User: A histidine on a helix, flanked by loops and strands, marks this site on the probable glutamine-hydrolyzing asparagine synthetase of Dictyostelium discoideum. How does the nanobody below sit against it?

Target sequence: CGILAILNSLEEASKLRKKALSLSSRLRHRGPDWNGIYQSSDSILTHERLAIVGLENGAQPLLNEDETIALTVNGEIYNHEKLREDLVATGKHTFKTHSDCEPILHLYEDKGDDFVHMLDGDFAFVVYNKKANSFLAARDPIGVVPLYIGWHKDGSIWFSSEMKAIKDDCYKFQPFPPGHYFSSKTK

Starting nanobody: EVQLLESGGGEVQPGGSLRLSCAASGFTVSETYISWYRQAPGKQREWVSTIYSTGHTYYAESVKGRFTISRDNAKNTLYLQMSSLRAEDTAVYYCVSGPYTLGQDYWGQGTLVTVKP

Structure prediction before any mutation:
């Protein structure tokens, strides 16, 4: 599976969409793939997975109730049951899928940047709030799931599972270090 | 303020044992994940072990079966019990809690472990 996220681009939205879909196709593996896309006026998140995998954790990117928050994620959240129980108990959230990663959406909504420490798992993700125009990317402390970060000359920040999706467009890029997060609020 | 202080390093013969300590202040060790890393002379830092808030533990393949990470909540301290030490385990060992933002400097002094050849 592969993720690509381009946040806060100055590129025109239809051109951004075409570019992102082309770059996301570089993350495909053998055989027919399933892909998902979420776009705002200046940002786009994509997710690629093998279509023949019959056990789906819900279509990605995952969306909250009013579709203002989107999550693209690879990995597993082992403590998802406890996180889900606690989030349901607040009375603020309705879960749409059985994905072990869906709690990340609601944690971002409730806690902003202050939730990554709560996750027990192998992960790399980008969560984006269209209404607040905020985003956060994070990678697990072991570094099991790959993630790269890139900077584009128009000021946009790029994230991808593999360097090949961002290396030709970003003037600077690097592996996203394990056990870290990037927040649009503190940069 | 969050602080982590490593101690317990020293010299040991091959096959010997050491217990490293990581004393935490400014947070409760059971509320987040904490990792051990090490850096041998002339090498990049490498991940050794992690304990999650859930209590689950994970180890690098090179140390699995020889090292044990644990925590003592009453003392707010983590430990790395190292046994069957080898020359390639010689390194400065660091504990870090996460998550950190990109560019944040979170590496402390570490504690030196030397396994004599």
């Amino acid at each position: 599976c592969g993720i690509l996220a381009i946040l806060n681009s100055l590129e025109e939205a239809s051109k951004l969409r075409k570019k992102a879909l082309s770059l996301s196709s570089r993350l495909r593996h053998r055989g027919p793939d399933w892909n998902g896309i979420y776009q705002s006026s200046d940002s786009i998140l994509t997710h690629e997975r093998l279509a023949i995998v019959g056990l789906e954790n819900g279509a990605q990117p995952l969306l909250n109730e009013d579709e203002t928050i989107a999550l693209t994620v690879n990995g597993e959240i082992y403590n998802h049951e406890k996180l889900r129980e606690d989030l349901v108990a607040t009375g603020k959230h309705t879960f749409k899928t059985h994905s072990d990663c869906e709690p990340i959406l609601h944690l971002y909504e409730d806690k902003g940047d202050d939730f990554v420490h709560m996750l027990d798992g192998d992960f790399a993700f980008v969560v984006y709030n269209k209404k607040a125009n905020s985003f956060l990317a994070a990678r697990d402390p072991i570094g099991v799931v790959p993630l790269y970060i890139g900077w584009h000359k128009d000021g946009s920040i790029w994230f991808s599972s593999e360097m090949k999706a961002i290396k030709d467009d970003c003037y600077k890029f690097q592996p996203f270090p394990p056990g870290h997060y990037f927040s649009s609020k503190t940069k | 303020e969050v602080q982590l202080l490593e101690s317990g390093g020293g010299e040991v013969q091959p096959g010997g044992s050491l217990r490293l300590s990581c004393a935490a202040s400014g947070f409760t060790v059971s509320e987040t994940y904490i990792s051990w890393y090490r850096q041998a002379p002339g090498k990049q830092r490498e991940w050794v072990s992690t304990i999650y808030s859930t209590g689950h533990t994970y180890y690098a393949e090179s140390v699995k079966g020889r090292f044990t990470i644990s925590r003592d909540n009453a003392k707010n301290t983590l430990y790395l019990q190292m046994s069957s030490l080898r020359a390639e385990d010689t390194a400065v060992y660091y504990c870090v809690s996460g998550p950190y933002t990109l560019g944040q400097d979170y590496w402390g002094q570490g504690t030196l472990v030397t396994v004599k050849p």

Model: That histidine is the target's H117, numbering sequentially along each chain rather than by an antibody scheme. The binder's CDR1 and CDR3 loops both touch it. CDR2 meets the target loop carrying D120, CDR3 pairs with the strand from G179 to F182, and framework residues reach the target's P141 and I142. All structures and outcomes here are computed predictions, not measurements.

User: What happens with T54V/P99A?

Model: The binder's T54, in CDR2, lies against the target's N79 and hydrogen bonds to D120, while P99, in CDR3, rests on the target's V116, H117 and Y181. The variant underperforms the start by a wide margin in silico, with no reliable placement. Losing the threonine hydroxyl or the rigid proline ring could each be responsible, and this pairing cannot separate them.

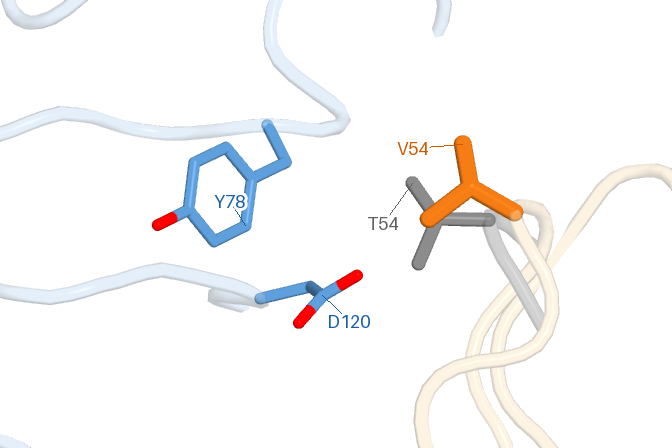
T54V is shown with target Y78 and D120, the binders superposed, with the old side chain gray, the new one orange and target residues blue. These views use one predicted model apiece and draw its polar contacts as dashes; some don't hold up in repeat predictions, and the text doesn't count them.

User: And S53G/T54V?

Model: The same valine now comes with a change at its CDR2 neighbor S53, which has no consistent target contact. This also falls far below the start, and its binding mode is uncertain. The shared T54V is a natural suspect, though glycine may also loosen the loop.

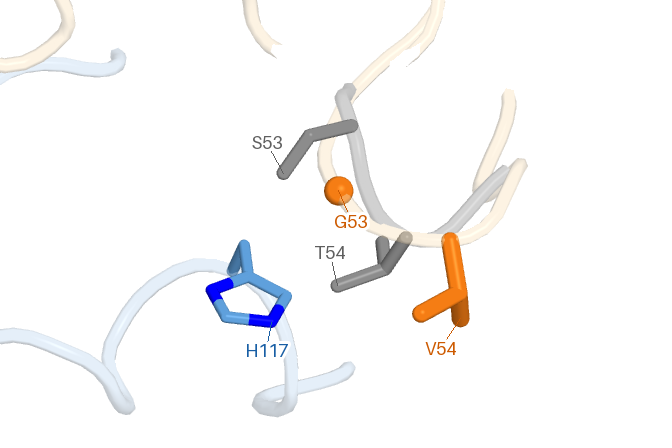
S53G/T54V is shown on superposed binders with target H117.

User: What about T54N alone?

Model: This keeps a polar side chain where threonine meets the target's N79 and D120. It heavily underperforms in silico, leaving no dependable pose. Polarity alone seems insufficient, and the position may need threonine's short reach and hydroxyl geometry. The start remains the current lead.

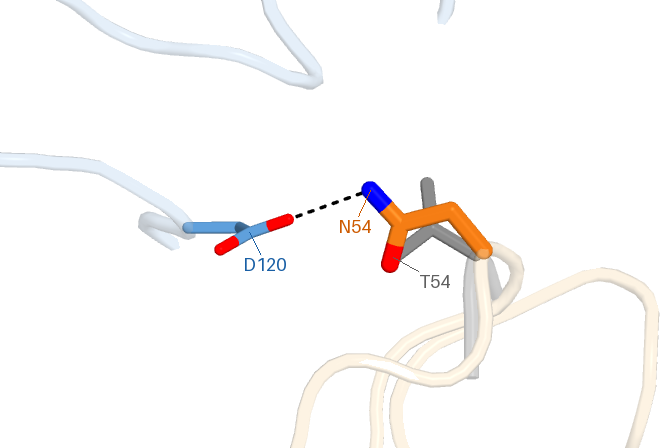
T54N appears with target D120, the binders superposed.

User: How does H56F fare?

Model: The binder's H56, also in CDR2, hydrogen bonds to the target's D120. Phenylalanine ranks far below the current lead. The nanobody is modelled in a different pose, with F56 only grazing the target's H180. A likely reason is that this ring has no hydrogen bond donor to offer the aspartate.

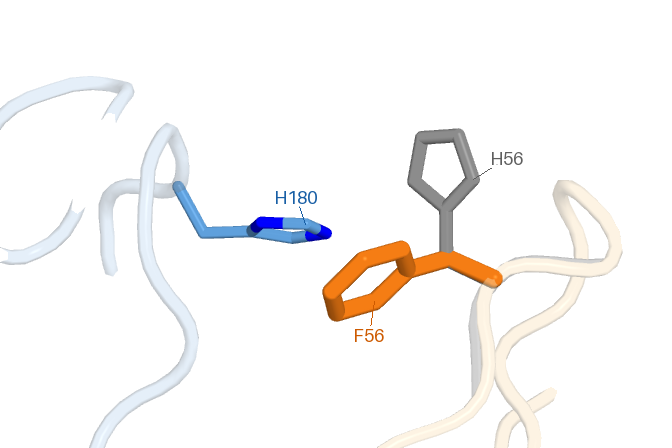
H56F is drawn on superposed binders with target H180.

User: And H56R?

Model: Arginine replaces the same histidine that bonds to the target's D120. This variant outperforms the start in silico and becomes the current lead. R56 forms a salt bridge with D120, suggesting that a reliably positive side chain suits the carboxylate better than a mostly neutral histidine does.

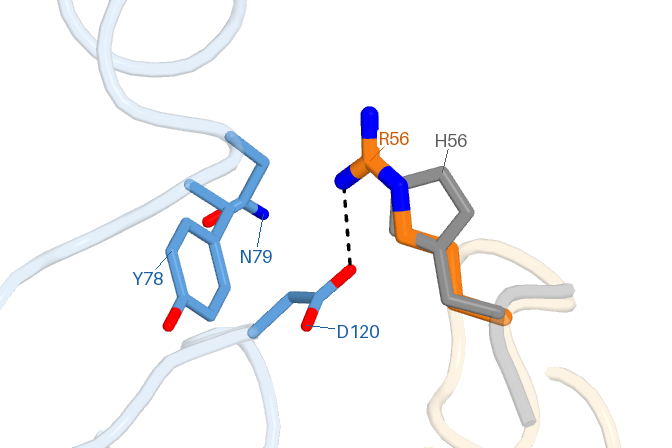
H56R is shown with target Y78, N79 and D120.

User: With R56 in place, what does T101L do?

Model: The binder's T101, in CDR3, leans on the target's Y181. Leucine underperforms badly in silico, and the complex has no trustworthy arrangement. Threonine favors an extended backbone, so a longer side chain without its beta branch may disturb the pairing between CDR3 and the target strand.

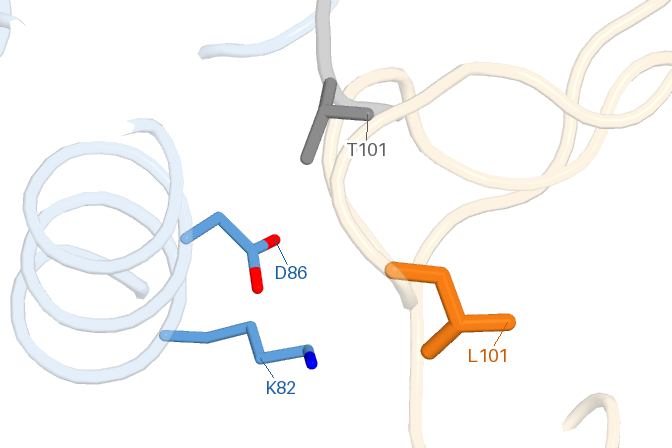
T101L appears on superposed binders with target K82 and D86.

User: What about Y100I, next door?

Model: The binder's Y100 makes backbone hydrogen bonds with the backbone of the target's G179 and Y181. The variant drops far behind the current lead and cannot be placed with confidence. Those bonds do not explain the loss, since isoleucine has the same backbone groups. Perhaps the tyrosine ring supports the shape of CDR3.

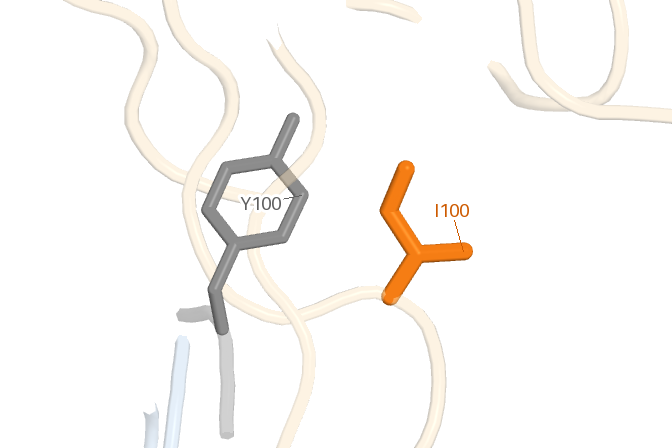
Y100I is shown on superposed binders, with no target residue near enough to draw.

User: How does T32S compare?

Model: The binder's T32, in CDR1, sits against the target's H117. Serine outperforms it in silico, making T32S/H56R the current lead. S32 still touches H117, and the binder's P99 and Y100 gain contact with the target's H180. Removing a methyl group may let the loops settle more closely onto the site.

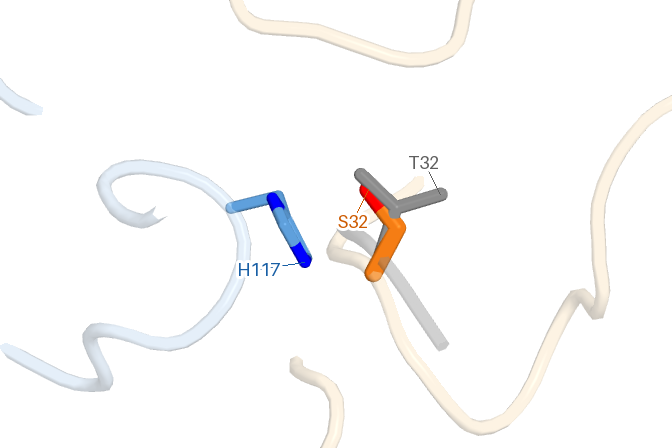
T32S is drawn with target H117.

User: What does S32W do there?

Model: It exchanges the serine beside the target's H117 for the largest side chain. The result is a steep fall in silico, with no convincing pose. The indole probably cannot fit where serine does.

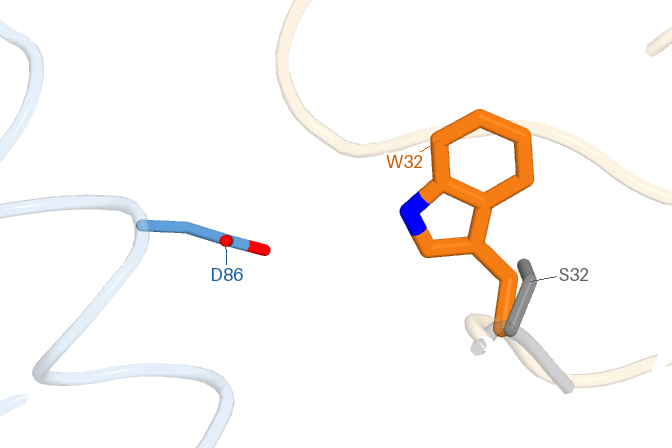
S32W appears with target D86, the binders superposed.

User: And S32N?

Model: This is a smaller, polar replacement for the serine touching the target's H117. It too greatly underperforms the current lead in silico. The nanobody adopts another pose, in which N32 has no lasting target contact. Taken together, the variants suggest a tight space suited to a small hydroxyl side chain, and S32 stays.

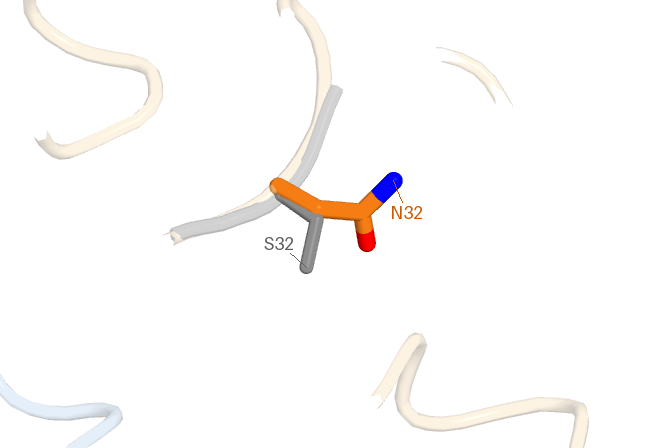
S32N is shown on superposed binders, with no target residue within drawing range.

User: What happens with Y106S?

Model: The binder's Y106, at the end of CDR3, touches the target's H180. The variant comes out about level in silico and is not carried forward. S106 loses that contact, while hydrogen bonds appear from the binder's Y33 to the target's H117, and from the binder's T101 and L102 to the target's Y181. Either these compensate or the ring contributes little.

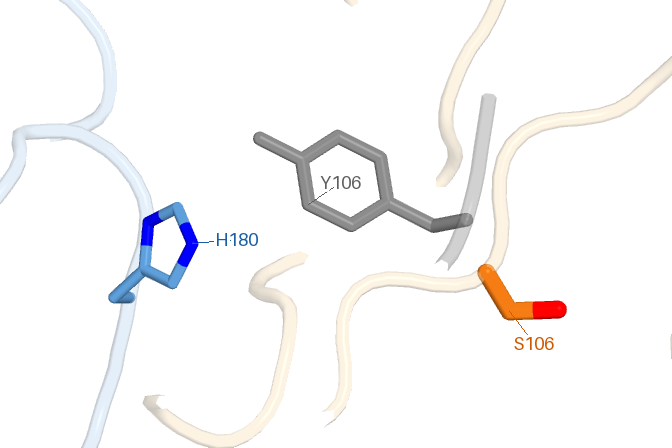
Y106S is drawn with target H180.

User: How about Y33W?

Model: The binder's Y33, in CDR1, lies against the target's H117 and P141. Tryptophan roughly matches the current lead in silico, so tyrosine stays. W33 spreads across the target's V116, H117, F123, D140, P141 and G179, and hydrogen bonds to the backbone of H117 and L119. CDR2 gains contacts too, but the binder's S32 leaves the target's H117, and its P99 and L102 leave the target's H180. The larger ring seems to trade one set of contacts for another.

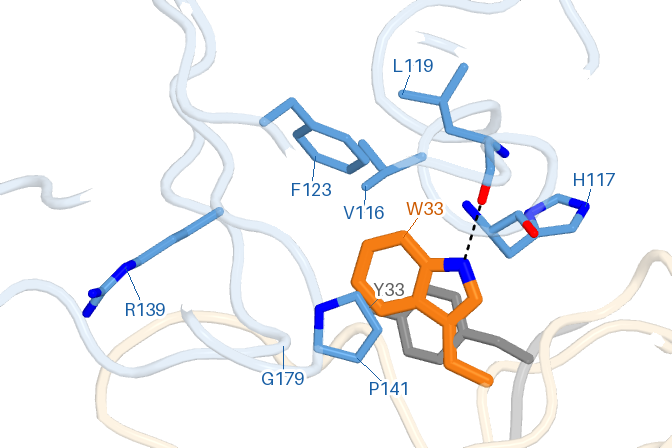
Y33W is shown among target V116, H117, L119, F123, R139, P141 and G179.

User: What does S97R do?

Model: The binder's S97, at the base of CDR3, makes no regular contact with the target. Arginine outperforms it by a large margin in silico and joins S32 and R56 in the current lead. R97 forms a salt bridge with the target's D114 and lies against H117. The binder's S32 and the backbone of Y33 gain hydrogen bonds to that histidine, and the binder's T50 meets the target's P141.

In exchange, the binder's R56 loses its salt bridge, and T54 no longer packs against the target's N79 and D120, though it still hydrogen bonds to D120. Arginine's length and charge probably reach an acidic partner that serine cannot, outweighing those losses.

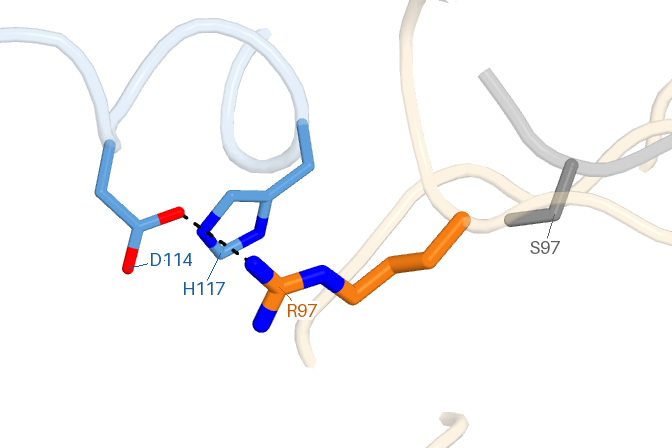
S97R appears with target D114 and H117.

User: And Y33T on that background?

Model: The binder's Y33 now shares a backbone hydrogen bond with the target's H117 and rests on H117 and P141. Threonine sharply underperforms in silico and is not kept. T33 retains the backbone bond and adds hydrogen bonds to the backbone of the target's H117 and L119, but the ring's packing is gone. The binder's T50 also loses the target's P141, and the binder's Y52 loses its contact with target Y78 and its bond to G121. A few contacts form elsewhere, apparently without making up for this. Since tryptophan is tolerated in the earlier background, aromatic bulk looks important here.

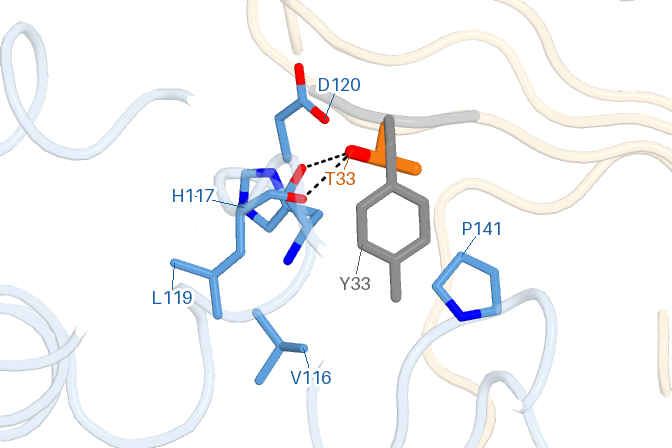
Y33T is drawn with target V116, H117, L119, D120 and P141.

User: Which design ranks highest overall?

Model: T32S/H56R/S97R, which far outperforms the start in silico and has a confidently predicted interface.

Its sequence: EVQLLESGGGEVQPGGSLRLSCAASGFTVSESYISWYRQAPGKQREWVSTIYSTGRTYYAESVKGRFTISRDNAKNTLYLQMSSLRAEDTAVYYCVRGPYTLGQDYWGQGTLVTVKP

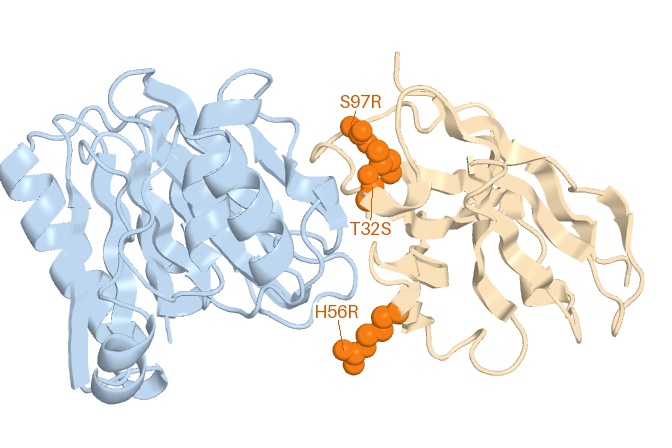
The whole complex shows the target in pale blue and the binder in pale orange, with the T32S/H56R/S97R side chains as orange spheres.

User: What does this target want from a binder?

Model: Around the target's H117, the predictions favor a small serine at binder position 32, an aromatic ring at 33 that also covers the target's P141, and an arginine at 97 reaching the target's D114. The binder's P99 completes this cluster, though no variant isolates its role.

At the target's D120 they favor hydrogen bond donors, supplied by the binder's S53 and T54. Arginine ranks best at binder position 56, although its salt bridge is absent from the top design.

Along the target strand, they favor backbone pairing through the binder's Y100 and L102, with T101 against the target's Y181 and the leucine on the target's I149, F176, P177 and F182. The binder's W47, Y52 and Y58 add aromatic cover over the target's P141 and I142, but like L102 they are never varied.

The predictions argue against tryptophan or asparagine at binder position 32, losing the ring at 33, replacing threonine at 54, phenylalanine at 56, isoleucine at 100 and leucine at 101.